The starting design is a nanobody set against the HrcA-type winged helix-turn-helix DNA-binding domain of a Haloarculaceae protein.

Target: MSLSPHTVLVTLCDRYDATEEPVAPDTVADLCGESPADVIRVLRSLCGTEFVVETDDGYRPTITAREFLRLNVELEDVVAVDVVDG

Starting nanobody: QVQLQESGGGLVQAGGSLTLSCAVSGLTSSTEYLGWFRQAPGKEREFVAAINVRKGKTYYTDSVKGRFTISRDNAKNTVFLQMNSLKPEDTAVYYCAALERVPDDDSYYEIGKFYWGQGTQVTVSS

Modelled complex:
């Protein structure tokens, strides 16, 4: 089972674009079809970047994340690349 | 480690031009993008322009398209932002940035990490 940061980020951005409100991790998990624990882990990793902000009410994408996706910047090259030994 | 130092900021009248420079050192094969961001007081830092290091493709936020140009010198030690037709809403601290793929300790994938310069102030008066 492989949940990618790219999938989580796109899901978060799509939901946020529709509501303009921070998104609960359970909502992201439901939309991705993944467990909340796995989604929270990915969201926290994304918070270590310029792409996601944690708030009291959930998670939201940054302006940067939304612009990169809108512009088709190749986020998969920098967000969801599998790290394989070697 | 990537190191970035901006220069070229200042005060300019609306309609004017300014060139920002960023001295770059410590690039690795993991550096995917170089670019510029800006932050006005009380606002979230926002993307302005980027260049893909390997492919050379450039990206611009909509509000600067046709006015700003990102480029690199032949030695690839300097990134530039040419800003033309400046508007008061362009007033901000401009940051040079590098986006580098780094291993994420909690997963089997790399994630993007930004490295930032200290910023240079651009003020556009009406």
């Amino acid at each position: 089972m492989s949940l990618s940061p790219h999938t989580v980020l796109v899901t978060l951005c799509d939901r946020y674009d529709a509501t303009e409100e921070p998104v609960a991790p359970d909502t992201v998990a439901d939309l991705c079809g993944e467990s909340p624990a796995d989604v929270i882990r990915v969201l926290r990793s994304l918070c270590g970047t310029e792409f996601v902000v944690e708030t009291d009410d959930g998670y939201r994408p940054t302006i940067t994340a939304r612009e990169f996706l809108r512009l088709n910047v190749e986020l998969e090259d920098v967000v969801a690349v599998d790290v394989v030994d070697g | 480690q990537v190191q970035l130092q901006e220069s070229g900021g200042g005060l300019v009248q609306a309609g004017g031009s300014l060139t920002l420079s960023c001295a770059v050192s410590g690039l690795t094969s993991s550096t995917e993008y170089l670019g510029w961001f800006r932050q006005a007081p009380g606002k979230e830092r926002e993307f302005v322009a980027a260049i893909n290091v390997r492919k050379g493709k450039t990206y611009y936020t909509d509000s600067v398209k046709g006015r700003f140009t990102i480029s690199r010198d032949n030695a690839k030690n300097t990134v530039f932002l040419q800003m033309n037709s400046l508007k008061p809403e362009d007033t901000a601290v401009y940051y040079c940035a590098a986006l580098e793929r780094v291993p994420d300790d909690d997963s089997y994938y790399e994630i993007g990490k930004f490295y930032w310069g200290q910023g240079t102030q651009v003020t556009v008066s009406s």

Both chains are numbered sequentially, without an antibody numbering scheme. The structures and outcomes here all come from computation, not experiment.

The binder's CDR3 loop forms backbone hydrogen bonds along the target's tail, at Val78, Val81 and Val83, while its Ile111 and Phe114 rest against the stretch from Ser45 to Phe51. Alongside, the binder's framework residues Phe37 and Phe47 cover the target helix bearing Phe68.

## Round 1

Is Pro103Arg/Tyr109Asn/Glu110Arg/Phe114Ile affinity-enhancing, affinity-reducing or neutral?

Prediction: Strongly affinity-reducing.

Binder Pro103 has no stable contact to lose, but Tyr109 lies against target Pro5 and Asp82, Glu110 pairs with the Val81 backbone, and Phe114 meets Glu50, Phe51 and Phe68. The variant cannot be placed reliably. Removing two aromatic rings may cost too much packing, so the starting design remains the running best.

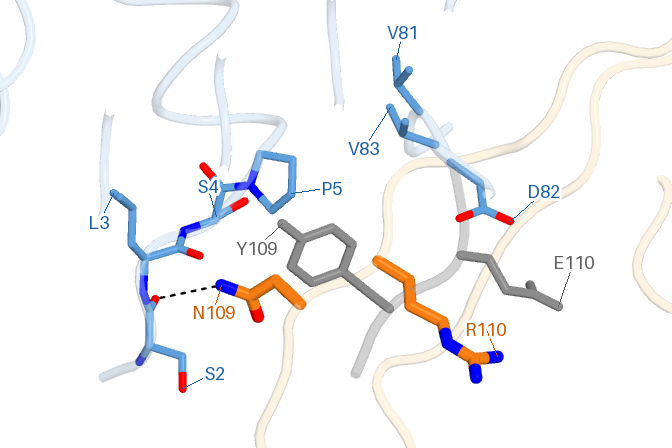
Tyr109Asn/Glu110Arg near target Pro5, Val81 and Asp82, with old side chains gray, new ones orange and target residues blue. In every panel, a dashed line is a polar contact in that particular model; some don't hold up in repeat predictions, and the text doesn't count them.

## Round 2

Is binding enhanced by Glu32Leu/Tyr108Asp/Ile111Ser?

Prediction: No, greatly diminished.

In the running best, Glu32 touches target Val78, Tyr108 bonds to the Val83 backbone, and Ile111 nestles against Ser45, Leu46 and Thr49. No dependable pose emerges for the variant. Small, polar serine is plausibly a poor substitute for isoleucine beside Leu46.

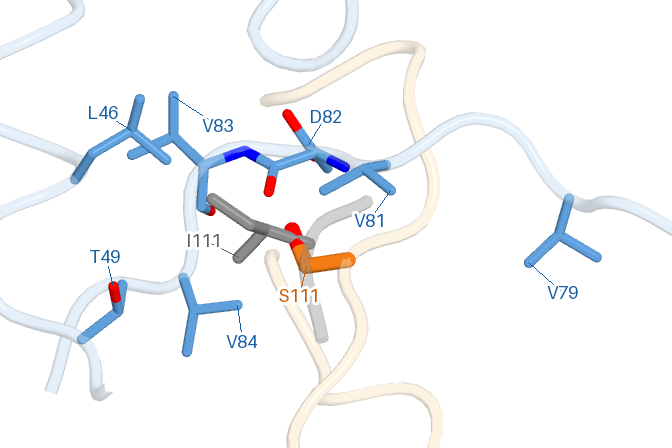
Ile111Ser with target Leu46, Thr49 and Val79.

## Round 3

Is Asp104Glu/Tyr108Met/Tyr109Ser/Ile111Val likely to strengthen binding?

Prediction: No, it probably weakens it a great deal.

Glutamate lengthens the side chain that hydrogen-bonds to target Ser45, while the other mutations remove two rings along the tail and shorten the residue against Leu46. The resulting pose is uncertain. Individually modest substitutions may add up to a poor fit.

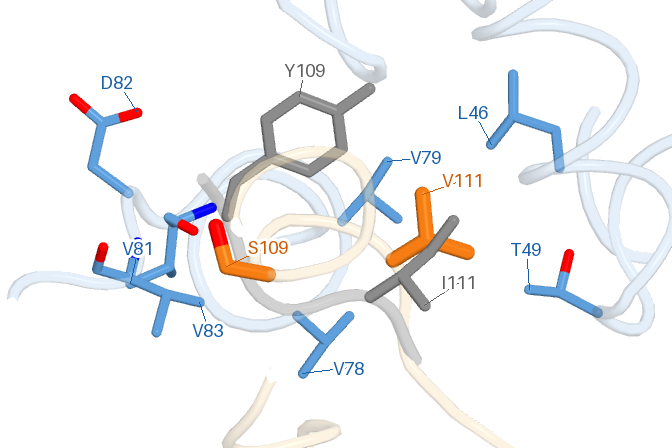
Ile111Val/Tyr109Ser overlaid on the earlier pose, near target Leu46, Thr49 and Asp82.

## Round 4

A colleague thinks Tyr109Asp/Ile111Val/Phe114Asp binds more poorly than the running best. Is that so?

Prediction: Yes, far more poorly.

Aspartates replace the rings that lie against target Asp82 and Glu50, and valine again trims position 111. Charge repulsion on top of lost packing is a reasonable explanation, although there is no trustworthy pose to confirm it.

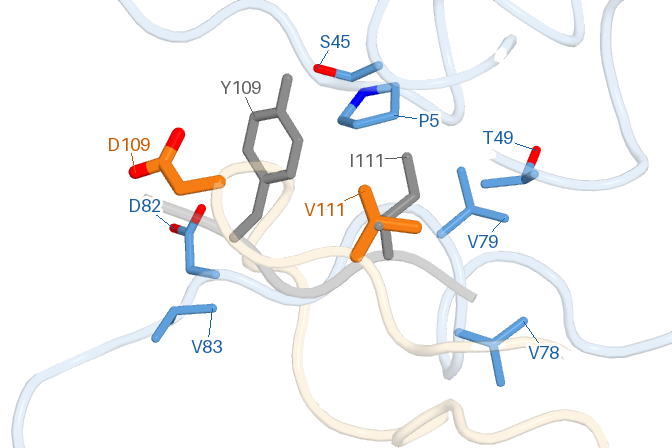
Tyr109Asp/Ile111Val overlaid on the earlier pose, near target Pro5, Thr49 and Asp82.

## Round 5

How would you classify Glu32Asp/Arg101Lys/Tyr109Gln/Glu110Leu: enhancing, reducing or neutral for affinity?

Prediction: Affinity-reducing, by a wide margin.

The first two mutations preserve charge beside target Val78 and Asp77. The others remove the ring against Pro5 and change the side chain against Val83. The variant finds no clear position, and a polar, non-aromatic residue at 109 is becoming a recurring suspect.

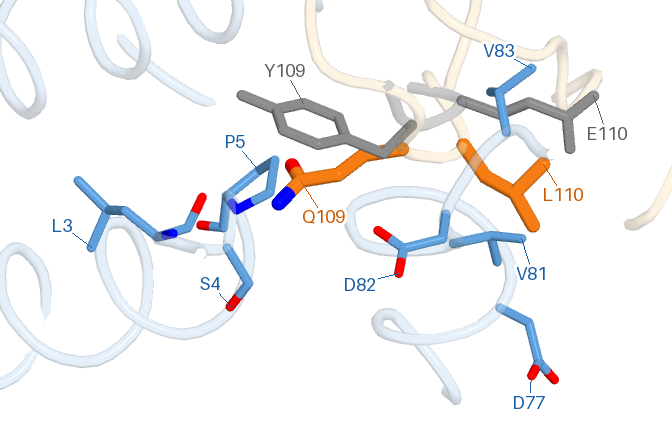
Tyr109Gln/Glu110Leu overlaid on the earlier pose, near target Pro5, Asp82 and Val83.

## Round 6

Does Asp104Lys/Gly112Pro enhance binding?

Prediction: No, binding is diminished.

Lys104 gives up the hydrogen bond to target Ser45. Pro112 touches Thr49, Phe51, Val78 and Val79, but proline has no amide hydrogen to donate, and glycine's backbone bond to Val78 disappears. So do those from binder Tyr108 and Glu110. The added packing, and a new salt bridge from binder Lys55 to Asp77, apparently cannot repay this unzipping from the tail.

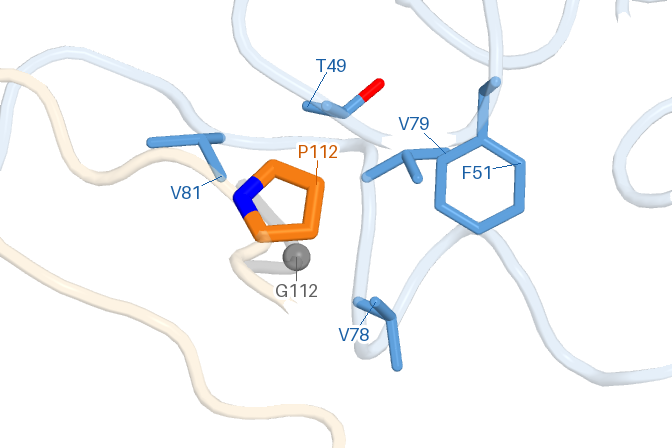
Gly112Pro among target Thr49, Phe51, Val78 and Val79.

## Round 7

Should we expect Glu32Gly/Tyr59Met/Gly112Gln/Phe114Tyr to strengthen binding?

Prediction: No, it probably weakens it.

The mutations remove the side chain touching target Val78, replace the CDR2 ring on Val73, and add polar groups at 112 and 114 near Phe51. These largely nonpolar surroundings may not welcome them, but the pose is too uncertain to tell.

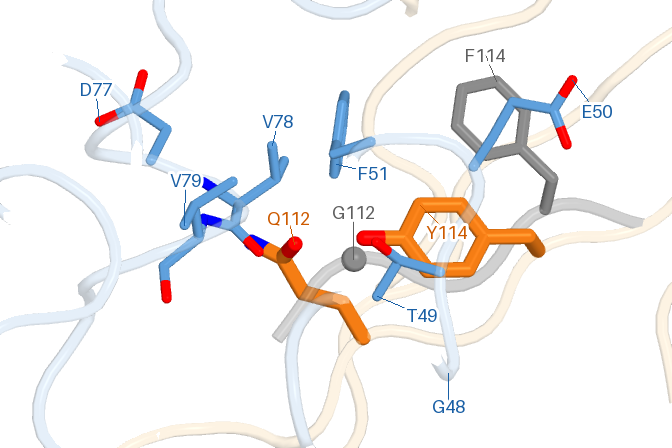
Phe114Tyr/Gly112Gln overlaid on the earlier pose, near target Glu50, Phe51 and Val78.

## Round 8

My colleague expects Glu100Ala/Tyr109Phe/Gly112Trp to bind more poorly than the running best. Do you agree?

Prediction: No, it binds far more strongly.

Phe109 keeps target Pro5 and exchanges Asp82 for Leu3, Val42 and Ala80. Where glycine offered a backbone bond, Trp112 reaches Pro5, His6, Leu9, Leu46, Phe51 and Leu75. Position 100 has no lasting contact before or after. Burying nonpolar surface seems to outweigh the loss of backbone bonds and of packing on Val78, though the credit cannot be divided. This variant becomes the running best.

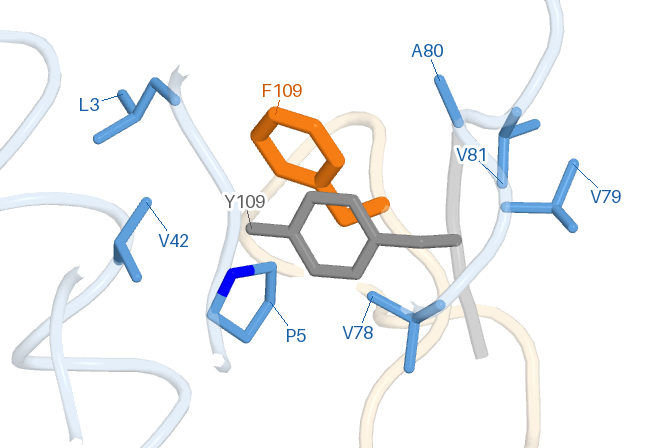
Tyr109Phe among target Leu3, Pro5, Val42 and Ala80.

## Round 9

Does Tyr33Arg/Tyr108Phe/Glu110Asp enhance affinity, reduce it or leave it unchanged?

Prediction: It reduces affinity sharply.

Binder Tyr108 and Glu110 now only graze the target, whereas Tyr33 in CDR1 covers Val73 and Glu74 and hydrogen-bonds to the Glu74 backbone. Losing that tyrosine is the likeliest cause, though the variant gives no reliable pose to inspect.

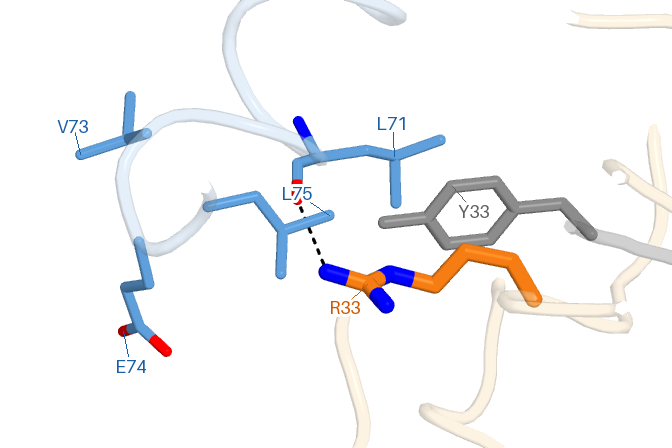
Tyr33Arg beside target Val73, Glu74 and Leu75.

## Round 10

Is binding enhanced by Tyr59Trp/Trp112Ile/Phe114Asn?

Prediction: No, heavily diminished.

The ring on target Val73 grows, while the rings at 112 and 114, both against Phe51, vanish. The variant's placement is unresolved. Isoleucine probably cannot span the surface tryptophan covers, and asparagine offers little nonpolar area.

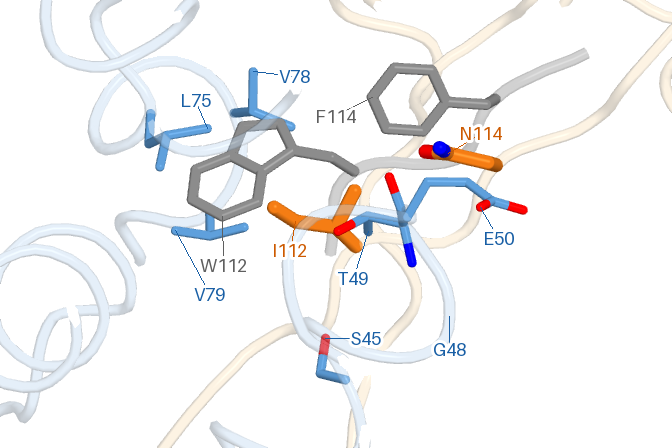
Trp112Ile/Phe114Asn near target Thr49, Glu50 and Leu75.

## Round 11

Is Ser107Gly/Tyr108Asp/Glu110Asn/Trp112Gly likely to strengthen binding?

Prediction: No, it probably weakens it substantially.

The binder shifts, and position 107 loses its light touch on target Ser45. Asp108 forms a salt bridge with Arg41, and Asn110 and Gly112 bond to the backbones of Ala80 and Val78. However, tryptophan's packing is gone and binder Phe109 leaves Leu3. These polar gains seem insufficient to replace the lost nonpolar contact.

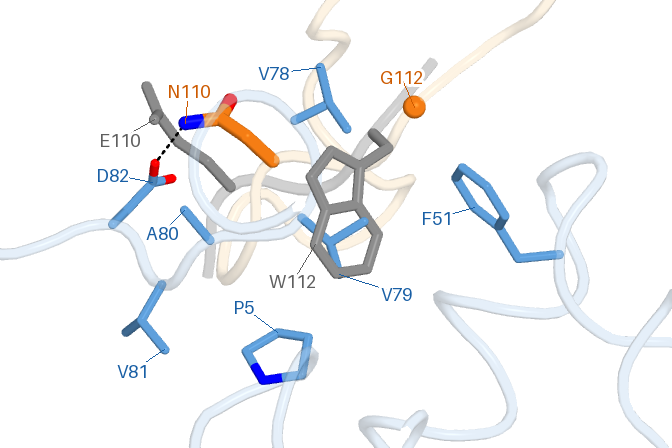
Trp112Gly/Glu110Asn near target Phe51, Val78 and Ala80.

## Round 12

Is my colleague justified in thinking that Tyr59Pro/Phe114Arg binds more poorly than the running best?

Prediction: Yes, the expected loss is large.

Tyr59 rests on target Val73, and Phe114 on Thr49, Glu50 and Phe51. Arginine might seem a natural partner for Glu50, yet no convincing complex forms. Either the missing rings or proline's constraint on the backbone could be responsible.

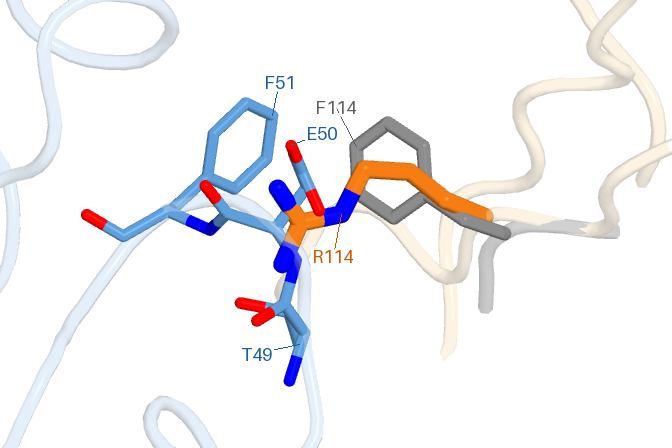
Phe114Arg overlaid on the earlier pose, with target Thr49, Glu50 and Phe51.

## Round 13

Would you call Glu32Arg/Thr58Leu affinity-enhancing, affinity-reducing or neutral?

Prediction: Affinity-enhancing.

In the running best, Glu32 sits near target Glu76, a like charge. Arg32 removes that pairing and merely brushes Val78, while position 58 has no consistent contact in either form. Elsewhere, binder Arg101 leaves Val78 for a salt bridge with Asp77, and Thr61 hydrogen-bonds to Glu67. Relief of repulsion is a plausible reason, although Thr58Leu may contribute. Both mutations join the running best.

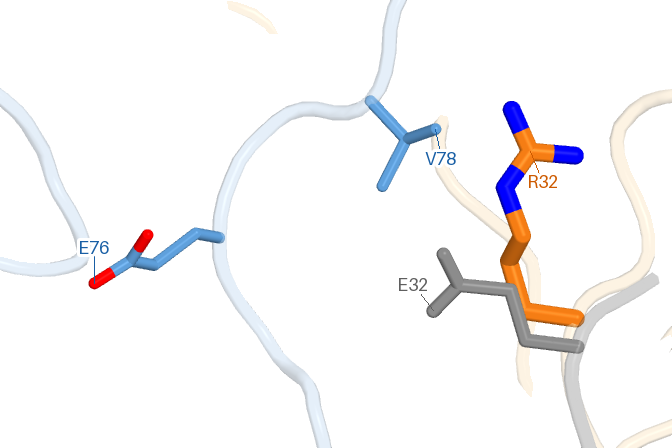
Glu32Arg near target Glu76 and Val78.

## Round 14

Does Tyr33Arg/Asn52Thr/Phe114Tyr enhance binding?

Prediction: No, binding is much diminished.

Binder Asn52 scarcely reaches target Glu74, but Tyr33 holds Val73 and the Glu74 backbone, and Phe114 lies against Thr49, Glu50 and Phe51. The variant has no well-defined pose. Tyr33Arg and Phe114Tyr have each appeared in an earlier loss, so either may be at fault.

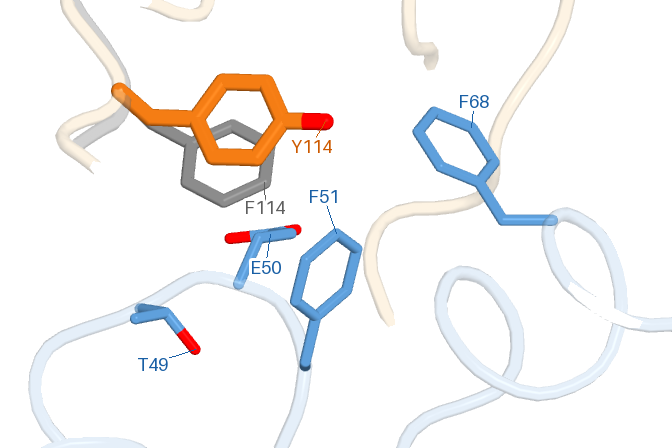
Phe114Tyr overlaid on the earlier pose, near target Thr49, Glu50, Phe51 and Phe68.

## Round 15

Is Leu99Ile/Glu110Tyr/Ile111Leu/Trp112Gly likely to strengthen binding?

Prediction: Yes, likely.

The pose shifts. Gly112 surrenders tryptophan's contacts and regains the backbone bond to target Val78. Positions 99 and 110, previously in glancing contact, now engage: Ile99 sits on Phe68 and Val78, while Tyr110 pairs with the Ala80 backbone, lies along Ala80 to Asp82 and hydrogen-bonds to Asp82. Leu111 keeps Pro5, Ser45 and Leu46 and adds Thr49. Binder Arg32 takes over the Asp77 salt bridge from Arg101, and Asp104 releases Ser45.

Round 11 also restores glycine, but here its neighbors supply new packing, which may explain the difference. This variant becomes the running best.

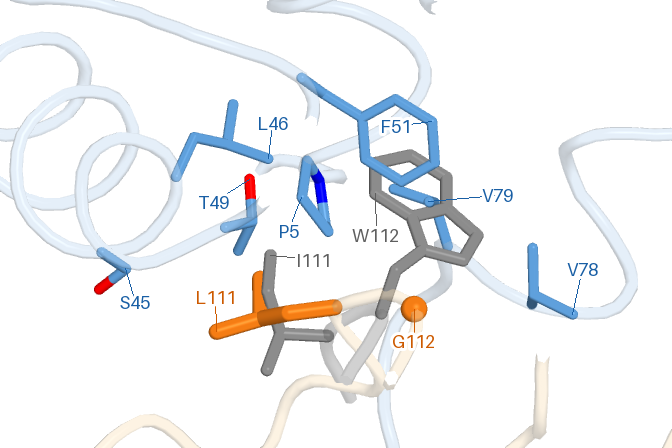
Ile111Leu/Trp112Gly among target Pro5, Leu46, Thr49 and Val78.

## Round 16

A colleague suspects that Tyr108Asp/Phe109Tyr/Leu111Ser binds more poorly than the running best. What is your opinion?

Prediction: Your colleague is right, and the drop is large.

Asp108 loses the backbone bond that tyrosine makes with target Asp82. Tyr109 keeps Pro5 but trades Val42 and Ser45 for Val81, and Ser111 touches only Ala80, abandoning Pro5, Ser45, Leu46 and Thr49. The more polar loop appears to withdraw from the helix.

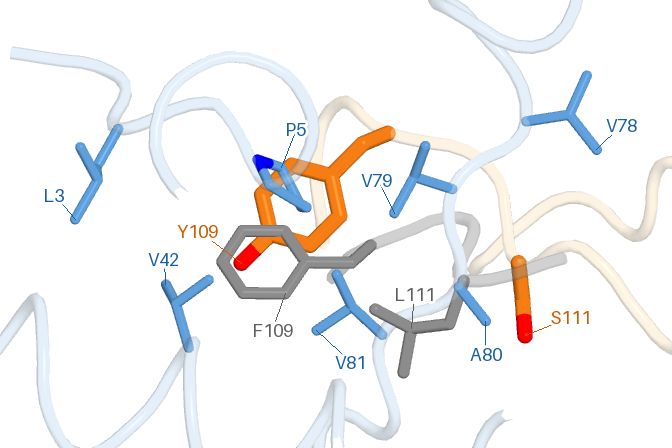
Phe109Tyr/Leu111Ser near target Pro5, Val42, Ala80 and Val81.

## Round 17

Is Tyr59Leu/Phe109Val/Gly112Phe/Phe114Tyr affinity-enhancing, affinity-reducing or neutral?

Prediction: Markedly affinity-reducing.

The mutations shrink the side chains on target Val73 and Pro5, add a hydroxyl near Phe51, and put a ring where Gly112 bonds to Val78. No credible pose results. Bulk at 112 is accommodated in round 8, so any crowding here would depend on the neighboring residues.

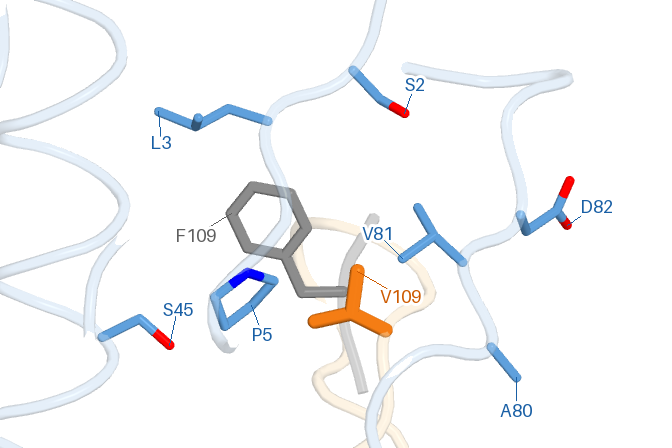
Phe109Val near target Pro5, Ser45 and Ala80.

## What the target wants

The best design overall comes from round 15, with a confidently modelled interface and far stronger predicted binding than the start. It carries Glu32Arg/Thr58Leu/Leu99Ile/Glu100Ala/Tyr109Phe/Glu110Tyr/Ile111Leu.

Final nanobody: QVQLQESGGGLVQAGGSLTLSCAVSGLTSSTRYLGWFRQAPGKEREFVAAINVRKGKLYYTDSVKGRFTISRDNAKNTVFLQMNSLKPEDTAVYYCAAIARVPDDDSYFYLGKFYWGQGTQVTVSS

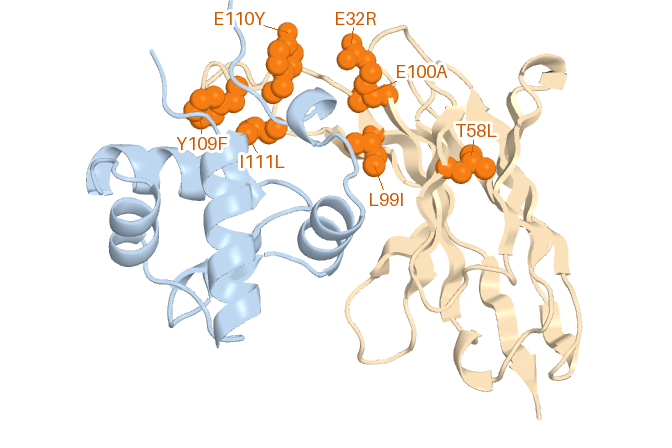
The final complex, with the target pale blue, the binder pale orange and side chains that differ from the start as orange spheres.

Because mutations always arrive together, preferences at single positions are inferences. The predictions favor a CDR3 that pairs with the target's backbone at Val78, Ala80 and Asp82 while burying nonpolar side chains: phenylalanine at binder position 109 against Pro5 and Val42, leucine or isoleucine at 111 against Leu46, and phenylalanine at 114 against Phe51. Position 112 can hold tryptophan for packing, or glycine for backbone pairing, the latter faring best alongside Ile99, Tyr110 and Leu111.

Around this core, the predictions favor arginine at binder position 32 near the acidic Glu76 and Asp77, and tyrosines at 33 and 59 on Val73. The binder's Phe37 and Phe47 on target Phe68, and its salt bridges from Glu44 to Arg60 and Lys55 to Glu74, are present in both the starting and final designs, though never tested by mutation.

The predictions discourage small or polar residues at 109 and 111, aspartate at 108, proline at 112, and replacement of Tyr33, Tyr59 or Phe114, since every variant with such a change ranks below the running best.